Shaping a nanobody against a resolvase helix-turn-helix domain

The target is a resolvase helix-turn-helix domain-containing protein from an uncultured Gammaproteobacteria bacterium, possibly just one domain of it.

Target sequence: MDEIKQLKKQTKLMRKKRYYKSKLEPKRSKLLLMHSKGASIAEIQRWLLSERIKVNYSTVYRFIKG

Starting nanobody: EVQLAESGGGLVEPGGSLRLSCAASGRTFDIYPMGWGRQAPGKQRELVATIFSSGYTVYVDSVKGRFTISRDNAKNTVYLQMNSLKPEDTAVYYCNARYQLGRYSEGTSWGQGTQVTVSS

Predicted starting complex, target first:
Amino acid sequence: MDEIKQLKKQTKLMRKKRYYKSKLEPKRSKLLLMHSKGASIAEIQRWLLSERIKVNYSTVYRFIKG
Amino acid sequence: EVQLAESGGGLVEPGGSLRLSCAASGRTFDIYPMGWGRQAPGKQRELVATIFSSGYTVYVDSVKGRFTISRDNAKNTVYLQMNSLKPEDTAVYYCNARYQLGRYSEGTSWGQGTQVTVSS
């Protein structure tokens, strides 16, 4: 029982990582430029939502940090 | 929380070079970009160059090809190599670091600045 729950957790995490990489990586230079010019992580998150990309704060932070 | 110490400024003739250094101390664990801004007399401070912990760099157009930012992660130190200096590069140069304070908040630190003067 616990092994199956752990495997399903791993699968969900791997799908999320692939999704965010496919949506964010094409925008890397723009996101880093926005941040270097003073945009906060929260403002970048809001901009991504306006581009129809819904990601949580920590995902944006980890992406910007590298 | 994060202290920044700049060095390397000075007087140089046009076409010359300078290398600025900035060492970070204090709570350096969560610094994720460091960079340089500058402020000329009577003007607003502008960002010049940023280096992210990934190694990715960003430059303002007026310094592309002339300035190079680099980072020594082991020392929490960034450098700005400034080549082909022009009188319009004259400014006080400030080191900058942004860092994670908590789960959803960022901090920002600026150094005290180092004067760069480009004059014949």

The site is mostly helical, taking in target residues Arg28, Leu32, Leu33, His35, Ser36, Lys37, Ile41, Tyr57, Tyr61, Ile64 and Lys65, plus loop residues Gly38 to Ser40 and Gly66. Numbering runs sequentially along each chain. All structures and outcomes here come from computation, not measurement.

Each mutant is made from and compared with the working design, the best so far. Substituted residues belong to the nanobody, and the residues they touch belong to the target.

What happens on changing arginine 103 to isoleucine? This CDR3 arginine only grazes Tyr57.

Result: Predicted affinity is about the same, and the starting design stays. The pose shifts and Ile103 makes no lasting contact, suggesting the arginine contributes little.

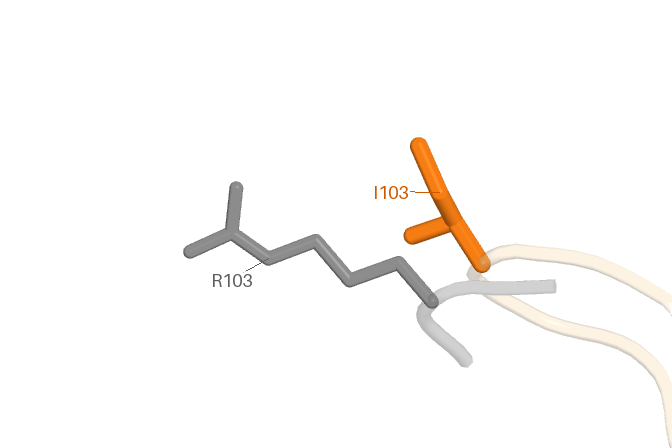
Arginine 103 to isoleucine, with the old binder laid onto the new pose (old side chains are gray, new ones orange and target residues blue, though none is near enough to draw here). Only one of the repeated predictions is pictured each time, with dashes for its possible hydrogen bonds; a bond that most other predictions lack is treated as absent in the text.

What about tyrosine 32 to lysine, tyrosine 56 to phenylalanine and glutamate 106 to tyrosine? Tyr32 in CDR1 hydrogen-bonds to His35 and packs against it, Tyr61, Ile64 and Lys65. Tyr56 in CDR2 rests on Arg28, Ser29 and Leu32, and Glu106 in CDR3 hydrogen-bonds to Ile41's backbone.

Result: Predicted affinity is far lower, with no reliable pose. Lysine beside the target's Lys65 may be repelled, but the three effects cannot be separated.

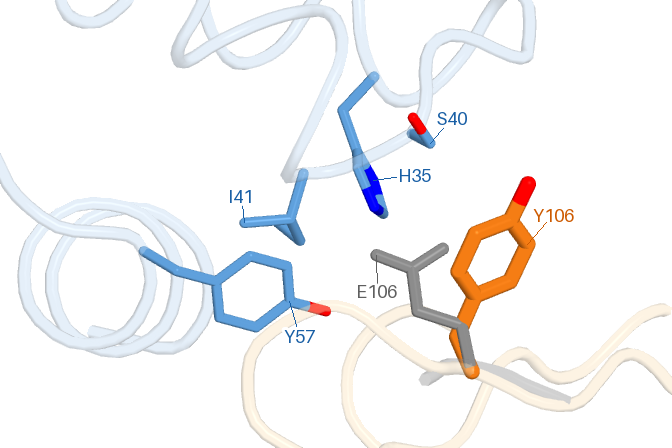
Glutamate 106 to tyrosine, overlaid on the earlier pose, with target His35, Ser40, Ile41 and Tyr57.

How does CDR2 take phenylalanine 52 to leucine, serine 54 to aspartate and tyrosine 56 to threonine? Phe52 packs against Leu32, His35 and Ile64, Ser54 brushes Lys65 and Gly66, and Tyr56 covers Arg28, Ser29 and Leu32.

Result: The mutant has lower predicted affinity and an uncertain placement. Removing both rings plausibly leaves target Leu32 poorly covered.

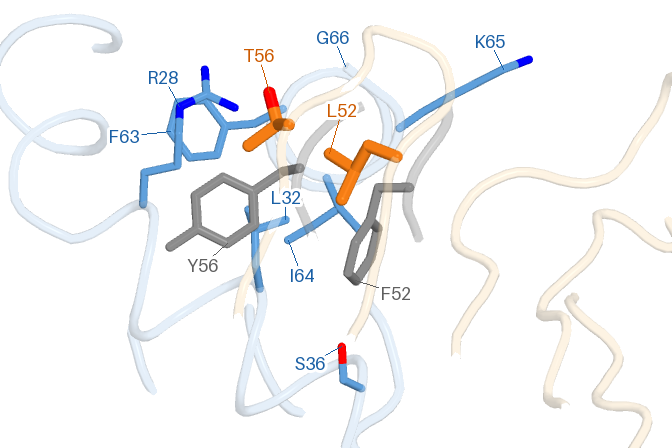
Phenylalanine 52 to leucine and tyrosine 56 to threonine, near target Arg28, Leu32 and Ile64.

What follows from tyrosine 32 to proline, arginine 98 to tryptophan and glutamate 106 to valine? Tyr32 bonds to His35, Arg98 in CDR3 to the backbone of His35 and Ala39, and Glu106 to that of Ile41.

Result: Predicted affinity is lower, and no convincing complex emerges. The replacements probably cannot reproduce those hydrogen bonds.

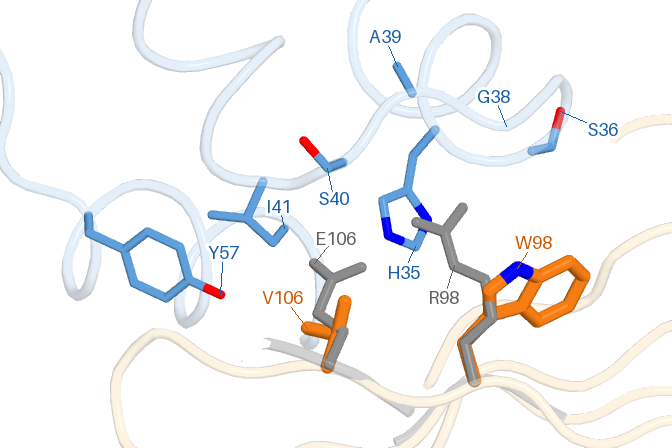
Arginine 98 to tryptophan and glutamate 106 to valine, overlaid on the earlier pose, with target His35, Ala39 and Ile41.

What does tyrosine 56 to histidine do alone? The tyrosine lies against Arg28, Ser29 and Leu32.

Result: Predicted affinity is higher, and this becomes the working design. His56 keeps Arg28 and Leu32 but leaves Ser29. The nanobody's Thr50 trades packing for a hydrogen bond to Ser36, while its Ser53 and Ser54 pack against Lys65 and Gly66 respectively. The smaller ring may let CDR2 settle more snugly.

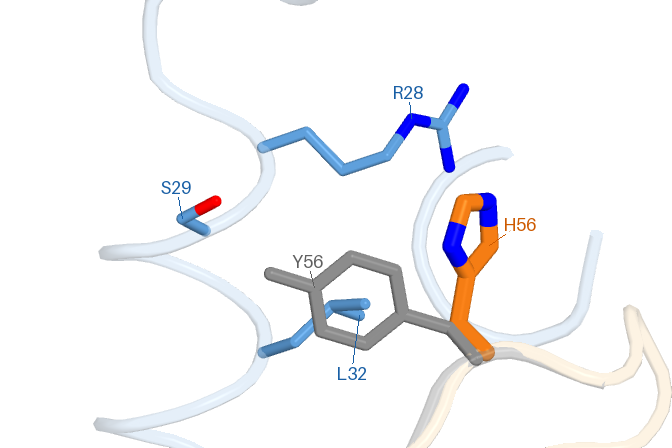
Tyrosine 56 to histidine, with target Arg28, Ser29 and Leu32.

And tyrosine 104 to valine? This CDR3 ring packs against Tyr57.

Result: Predicted affinity is much lower, and the pose cannot be trusted. In this setting, valine may be too short to replace the aromatic contact.

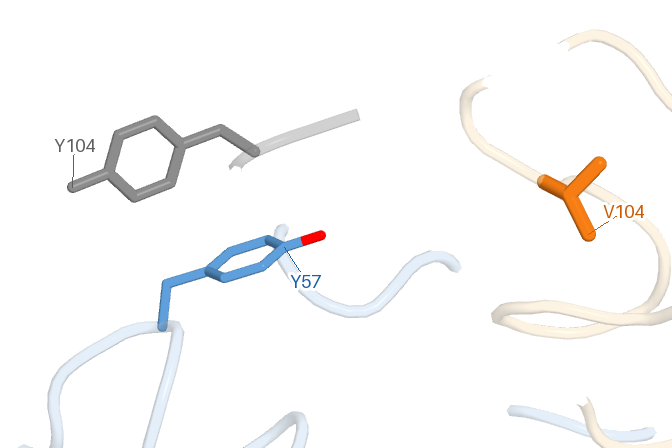
Tyrosine 104 to valine, overlaid on the earlier pose, with target Tyr57.

What comes of phenylalanine 52 to tyrosine, serine 54 to asparagine and histidine 56 to tyrosine? Phe52 sits on Leu32, His35 and Ile64, Ser54 shares a backbone hydrogen bond with Lys65, and His56 touches Arg28 and Leu32.

Result: This combination has lower predicted affinity. Tyr52 adds hydrogen bonds to His35 and Ser36's backbone, and Tyr56 to Ser29, but position 54 loses its Lys65 bond and Thr50 its Ser36 bond. Undoing the histidine may be part of the cost.

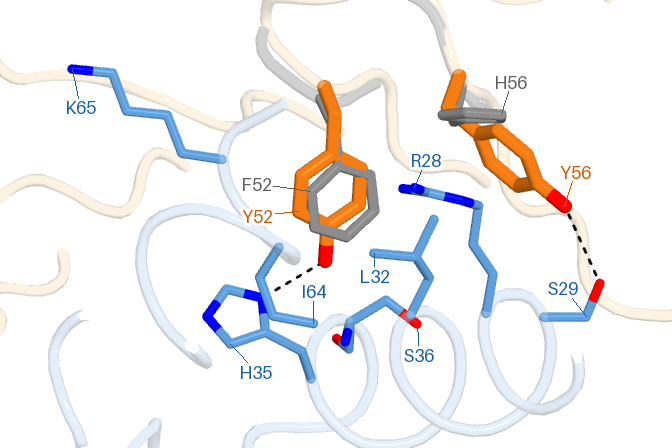
Phenylalanine 52 to tyrosine and histidine 56 to tyrosine, with target Ser29, Leu32, His35 and Ser36.

How do tyrosine 32 to phenylalanine, proline 33 to leucine and serine 105 to glutamine fare? Tyr32 bonds to His35 and reaches Tyr61, Ile64 and Lys65, Pro33 packs on His35, and Ser105 skims Tyr57.

Result: Lower predicted affinity. Phe32 keeps only its packing on His35 and Lys65, Leu33 hardly reaches Ser36, and Gln105 has no stable contact. The nanobody's Phe52 also leaves His35, so thinner coverage of that residue is a plausible cause.

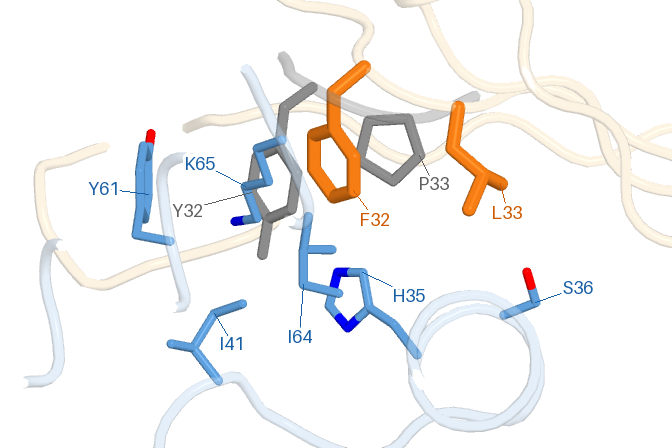
Tyrosine 32 to phenylalanine and proline 33 to leucine, near target His35, Ser36 and Lys65.

What is the effect of serine 53 to alanine? This CDR2 serine lies against Lys65.

Result: Predicted affinity is essentially unchanged, so the serine stays. Ala53 just brushes Lys65 and Gly66. The nanobody's Tyr32 gives up His35 and Tyr61, perhaps offset by its new backbone bond to Lys65 and a salt bridge from Glu106 to that lysine.

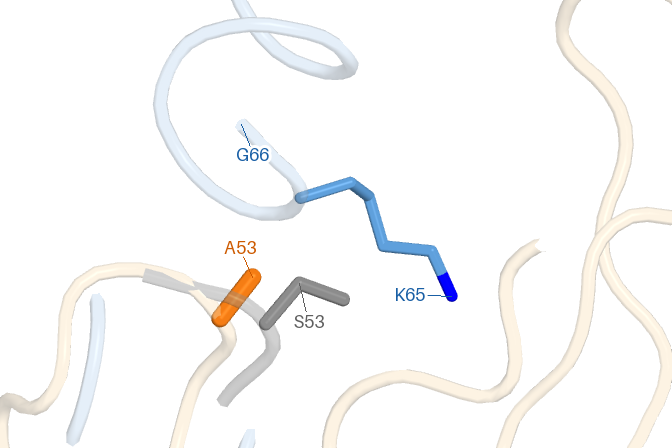
Serine 53 to alanine, with target Lys65 and Gly66.

What about tyrosine 32 to phenylalanine, arginine 98 to isoleucine and tyrosine 104 to glutamine? Tyr32 bonds to His35, Arg98 to the backbone of His35 and Ala39, and Tyr104 packs against Tyr57.

Result: Predicted affinity is far lower, without a dependable pose. Isoleucine cannot supply arginine's hydrogen bonds, one possible cause among several.

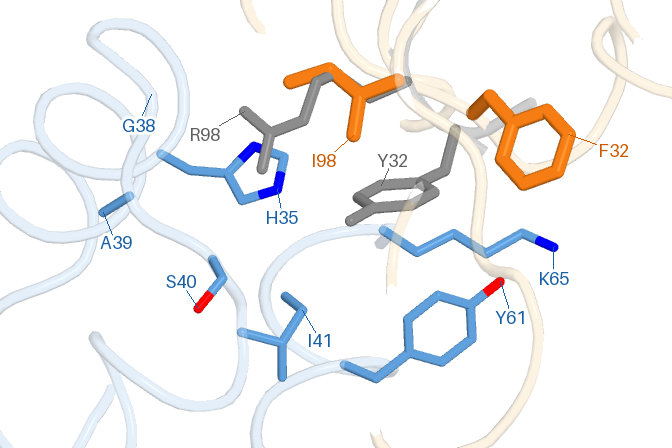
Arginine 98 to isoleucine and tyrosine 32 to phenylalanine, overlaid on the earlier pose, with target His35, Ala39 and Tyr61.

What happens with phenylalanine 29 to asparagine, threonine 50 to asparagine and tyrosine 104 to valine? Phe29 in CDR1 grazes Lys65, Thr50 in CDR2 hydrogen-bonds to Ser36, and Tyr104 leans on Tyr57.

Result: Predicted affinity is higher, and all three enter the working design. Asn50 both bonds to and packs against Ser36, Val104 still reaches Tyr57, and Asn29 has no regular partner. Valine was very costly alone, so its effect evidently depends on the other substitutions, though the contacts do not show how.

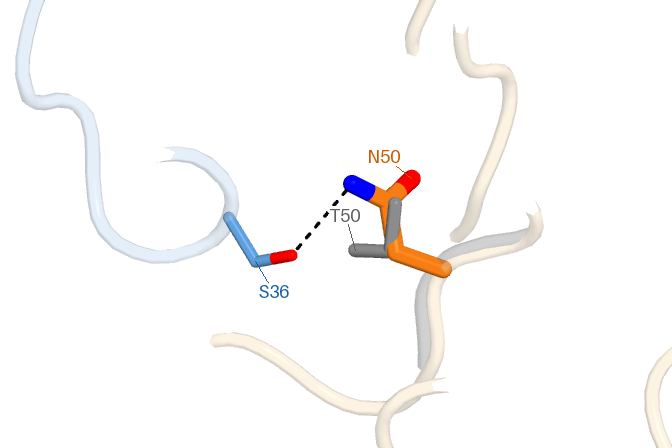
Threonine 50 to asparagine, with target Ser36.

How about tyrosine 32 to asparagine, serine 54 to glutamine and serine 105 to lysine? Tyr32 spans His35, Ile41, Tyr61, Ile64 and Lys65, Ser54 meets Lys65 and Gly66, and Ser105 is barely against Tyr57.

Result: Predicted affinity holds roughly level, and the mutant is set aside. Asn32 contacts only Lys65, through hydrogen bonds and packing, while Gln54 and Lys105 touch the target lightly. Gains elsewhere, including a salt bridge from the nanobody's Glu106 to Lys65, may balance the lost ring.

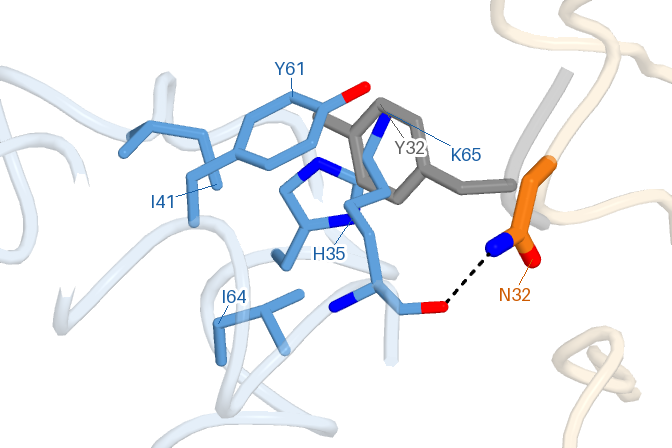
Tyrosine 32 to asparagine, with target His35, Tyr61 and Lys65.

What does glutamate 106 to serine do? The glutamate now hydrogen-bonds to His35 and Ile41's backbone and packs against Ser40 and Ile41.

Result: The substitution gives lower predicted affinity. Ser106 holds no steady contact, and the nanobody's Tyr32 slips off His35 and Tyr61. Serine probably lacks the reach, and perhaps the charge, this spot needs.

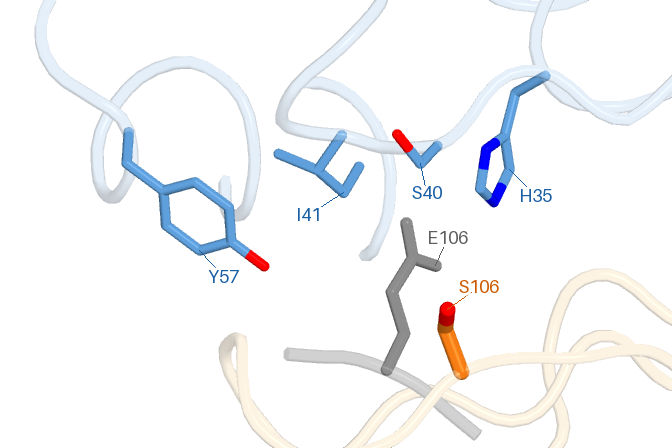
Glutamate 106 to serine, with target His35, Ser40 and Ile41.

What comes of asparagine 29 to serine, tyrosine 32 to tryptophan and serine 53 to arginine? Asn29 has no consistent contact, Tyr32 bonds to His35 and packs broadly around it, and Ser53 touches Lys65.

Result: Predicted affinity is higher, making this the working design. Ser29 stays free, Trp32 keeps just a backbone hydrogen bond to Lys65, and Arg53 packs against Lys65 and Gly66. The nanobody's Arg98 and Val104 gain backbone bonds to Lys65 and Tyr57 respectively, while its Ser54 loses its hold. The benefit may come from this rearrangement, and no single substitution can be credited.

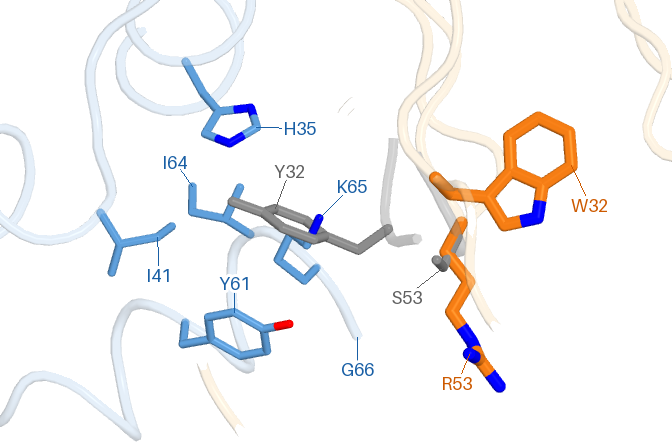
Tyrosine 32 to tryptophan and serine 53 to arginine, near target His35, Lys65 and Gly66.

How do phenylalanine 52 to asparagine, serine 54 to arginine and serine 105 to threonine fare? Phe52 covers Leu32, His35 and Ile64, while Ser54 skims Gly66 and Ser105 skims Tyr57 and Tyr61.

Result: Predicted affinity is much lower, and the placement is unresolved. A small polar side chain at 52 likely suits the hydrophobic patch poorly.

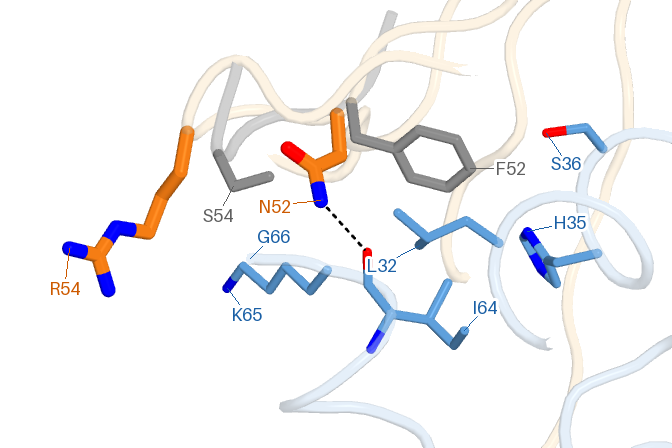
Phenylalanine 52 to asparagine and serine 54 to arginine, near target Leu32, Ile64 and Gly66.

What about tyrosine 99 to phenylalanine, serine 105 to arginine and glutamate 106 to threonine, all in CDR3? Tyr99 grazes Lys65, and Ser105 grazes Tyr57 and Tyr61. Glu106 hydrogen-bonds to His35 and forms a salt bridge with Lys65.

Result: The mutant's predicted affinity is lower. Phe99 still grazes Lys65, Arg105 finds no firm partner, and Thr106 merely packs against His35 and Ser40. The nanobody's Val104 also leaves Tyr57. Losing the glutamate probably contributes, as it did with serine.

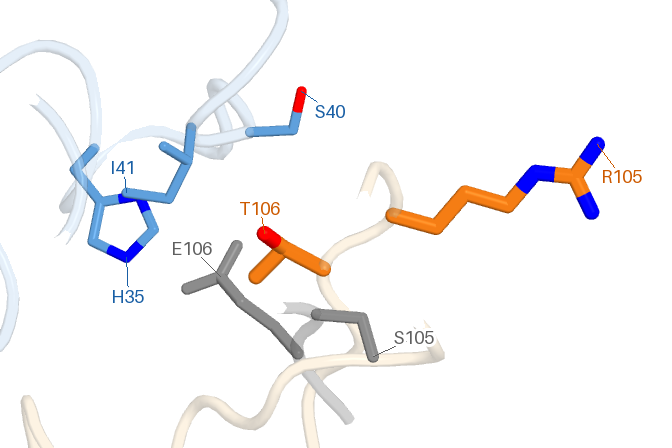
Glutamate 106 to threonine and serine 105 to arginine, with the old binder laid onto the new pose, near target His35, Ser40 and Ile41.

The best design overall carries Ser29, Trp32, Asn50, Arg53, His56 and Val104. Its predicted affinity is far higher than the starting nanobody's, and its interface is modelled with confidence.

Final sequence: EVQLAESGGGLVEPGGSLRLSCAASGRTSDIWPMGWGRQAPGKQRELVANIFRSGHTVYVDSVKGRFTISRDNAKNTVYLQMNSLKPEDTAVYYCNARYQLGRVSEGTSWGQGTQVTVSS

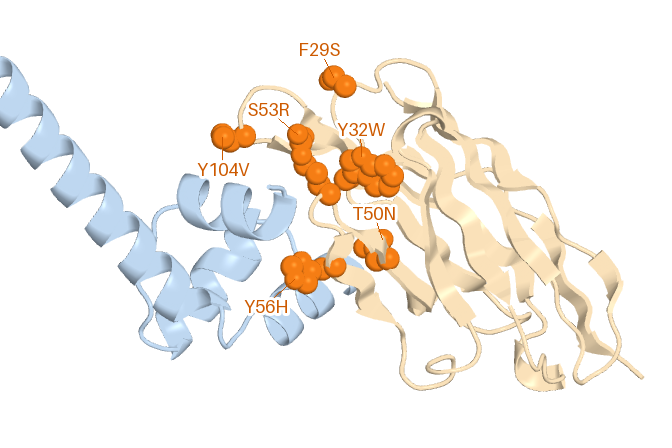
The final complex, with the target pale blue, the nanobody pale orange and side chains that differ from the start as orange spheres.

The predictions favor a binder that surrounds target His35 with Pro33, Phe52, Arg98 and Glu106. Position 52 appears to need a hydrophobic ring over Leu32 and Ile64, position 98 a long hydrogen-bond donor for the target backbone, and position 106 a long acidic side chain reaching His35 and Lys65. Only the glutamate was tested alone.

Around that core, they favor histidine over tyrosine at 56, against Arg28 and Leu32. The nanobody's Leu47, Asn50 and Val58 cover the helix from Leu32 to Lys37, with asparagine offering Ser36 a polar partner. Trp32 and Arg53 meet target Lys65, and Val104 meets Tyr57 and Tyr61, but these are supported only in combination.

The predictions argue against shortening Glu106, replacing Phe52 or Arg98, and trimming Tyr104 on its own. Extra hydrogen bonds are no guarantee of higher predicted affinity.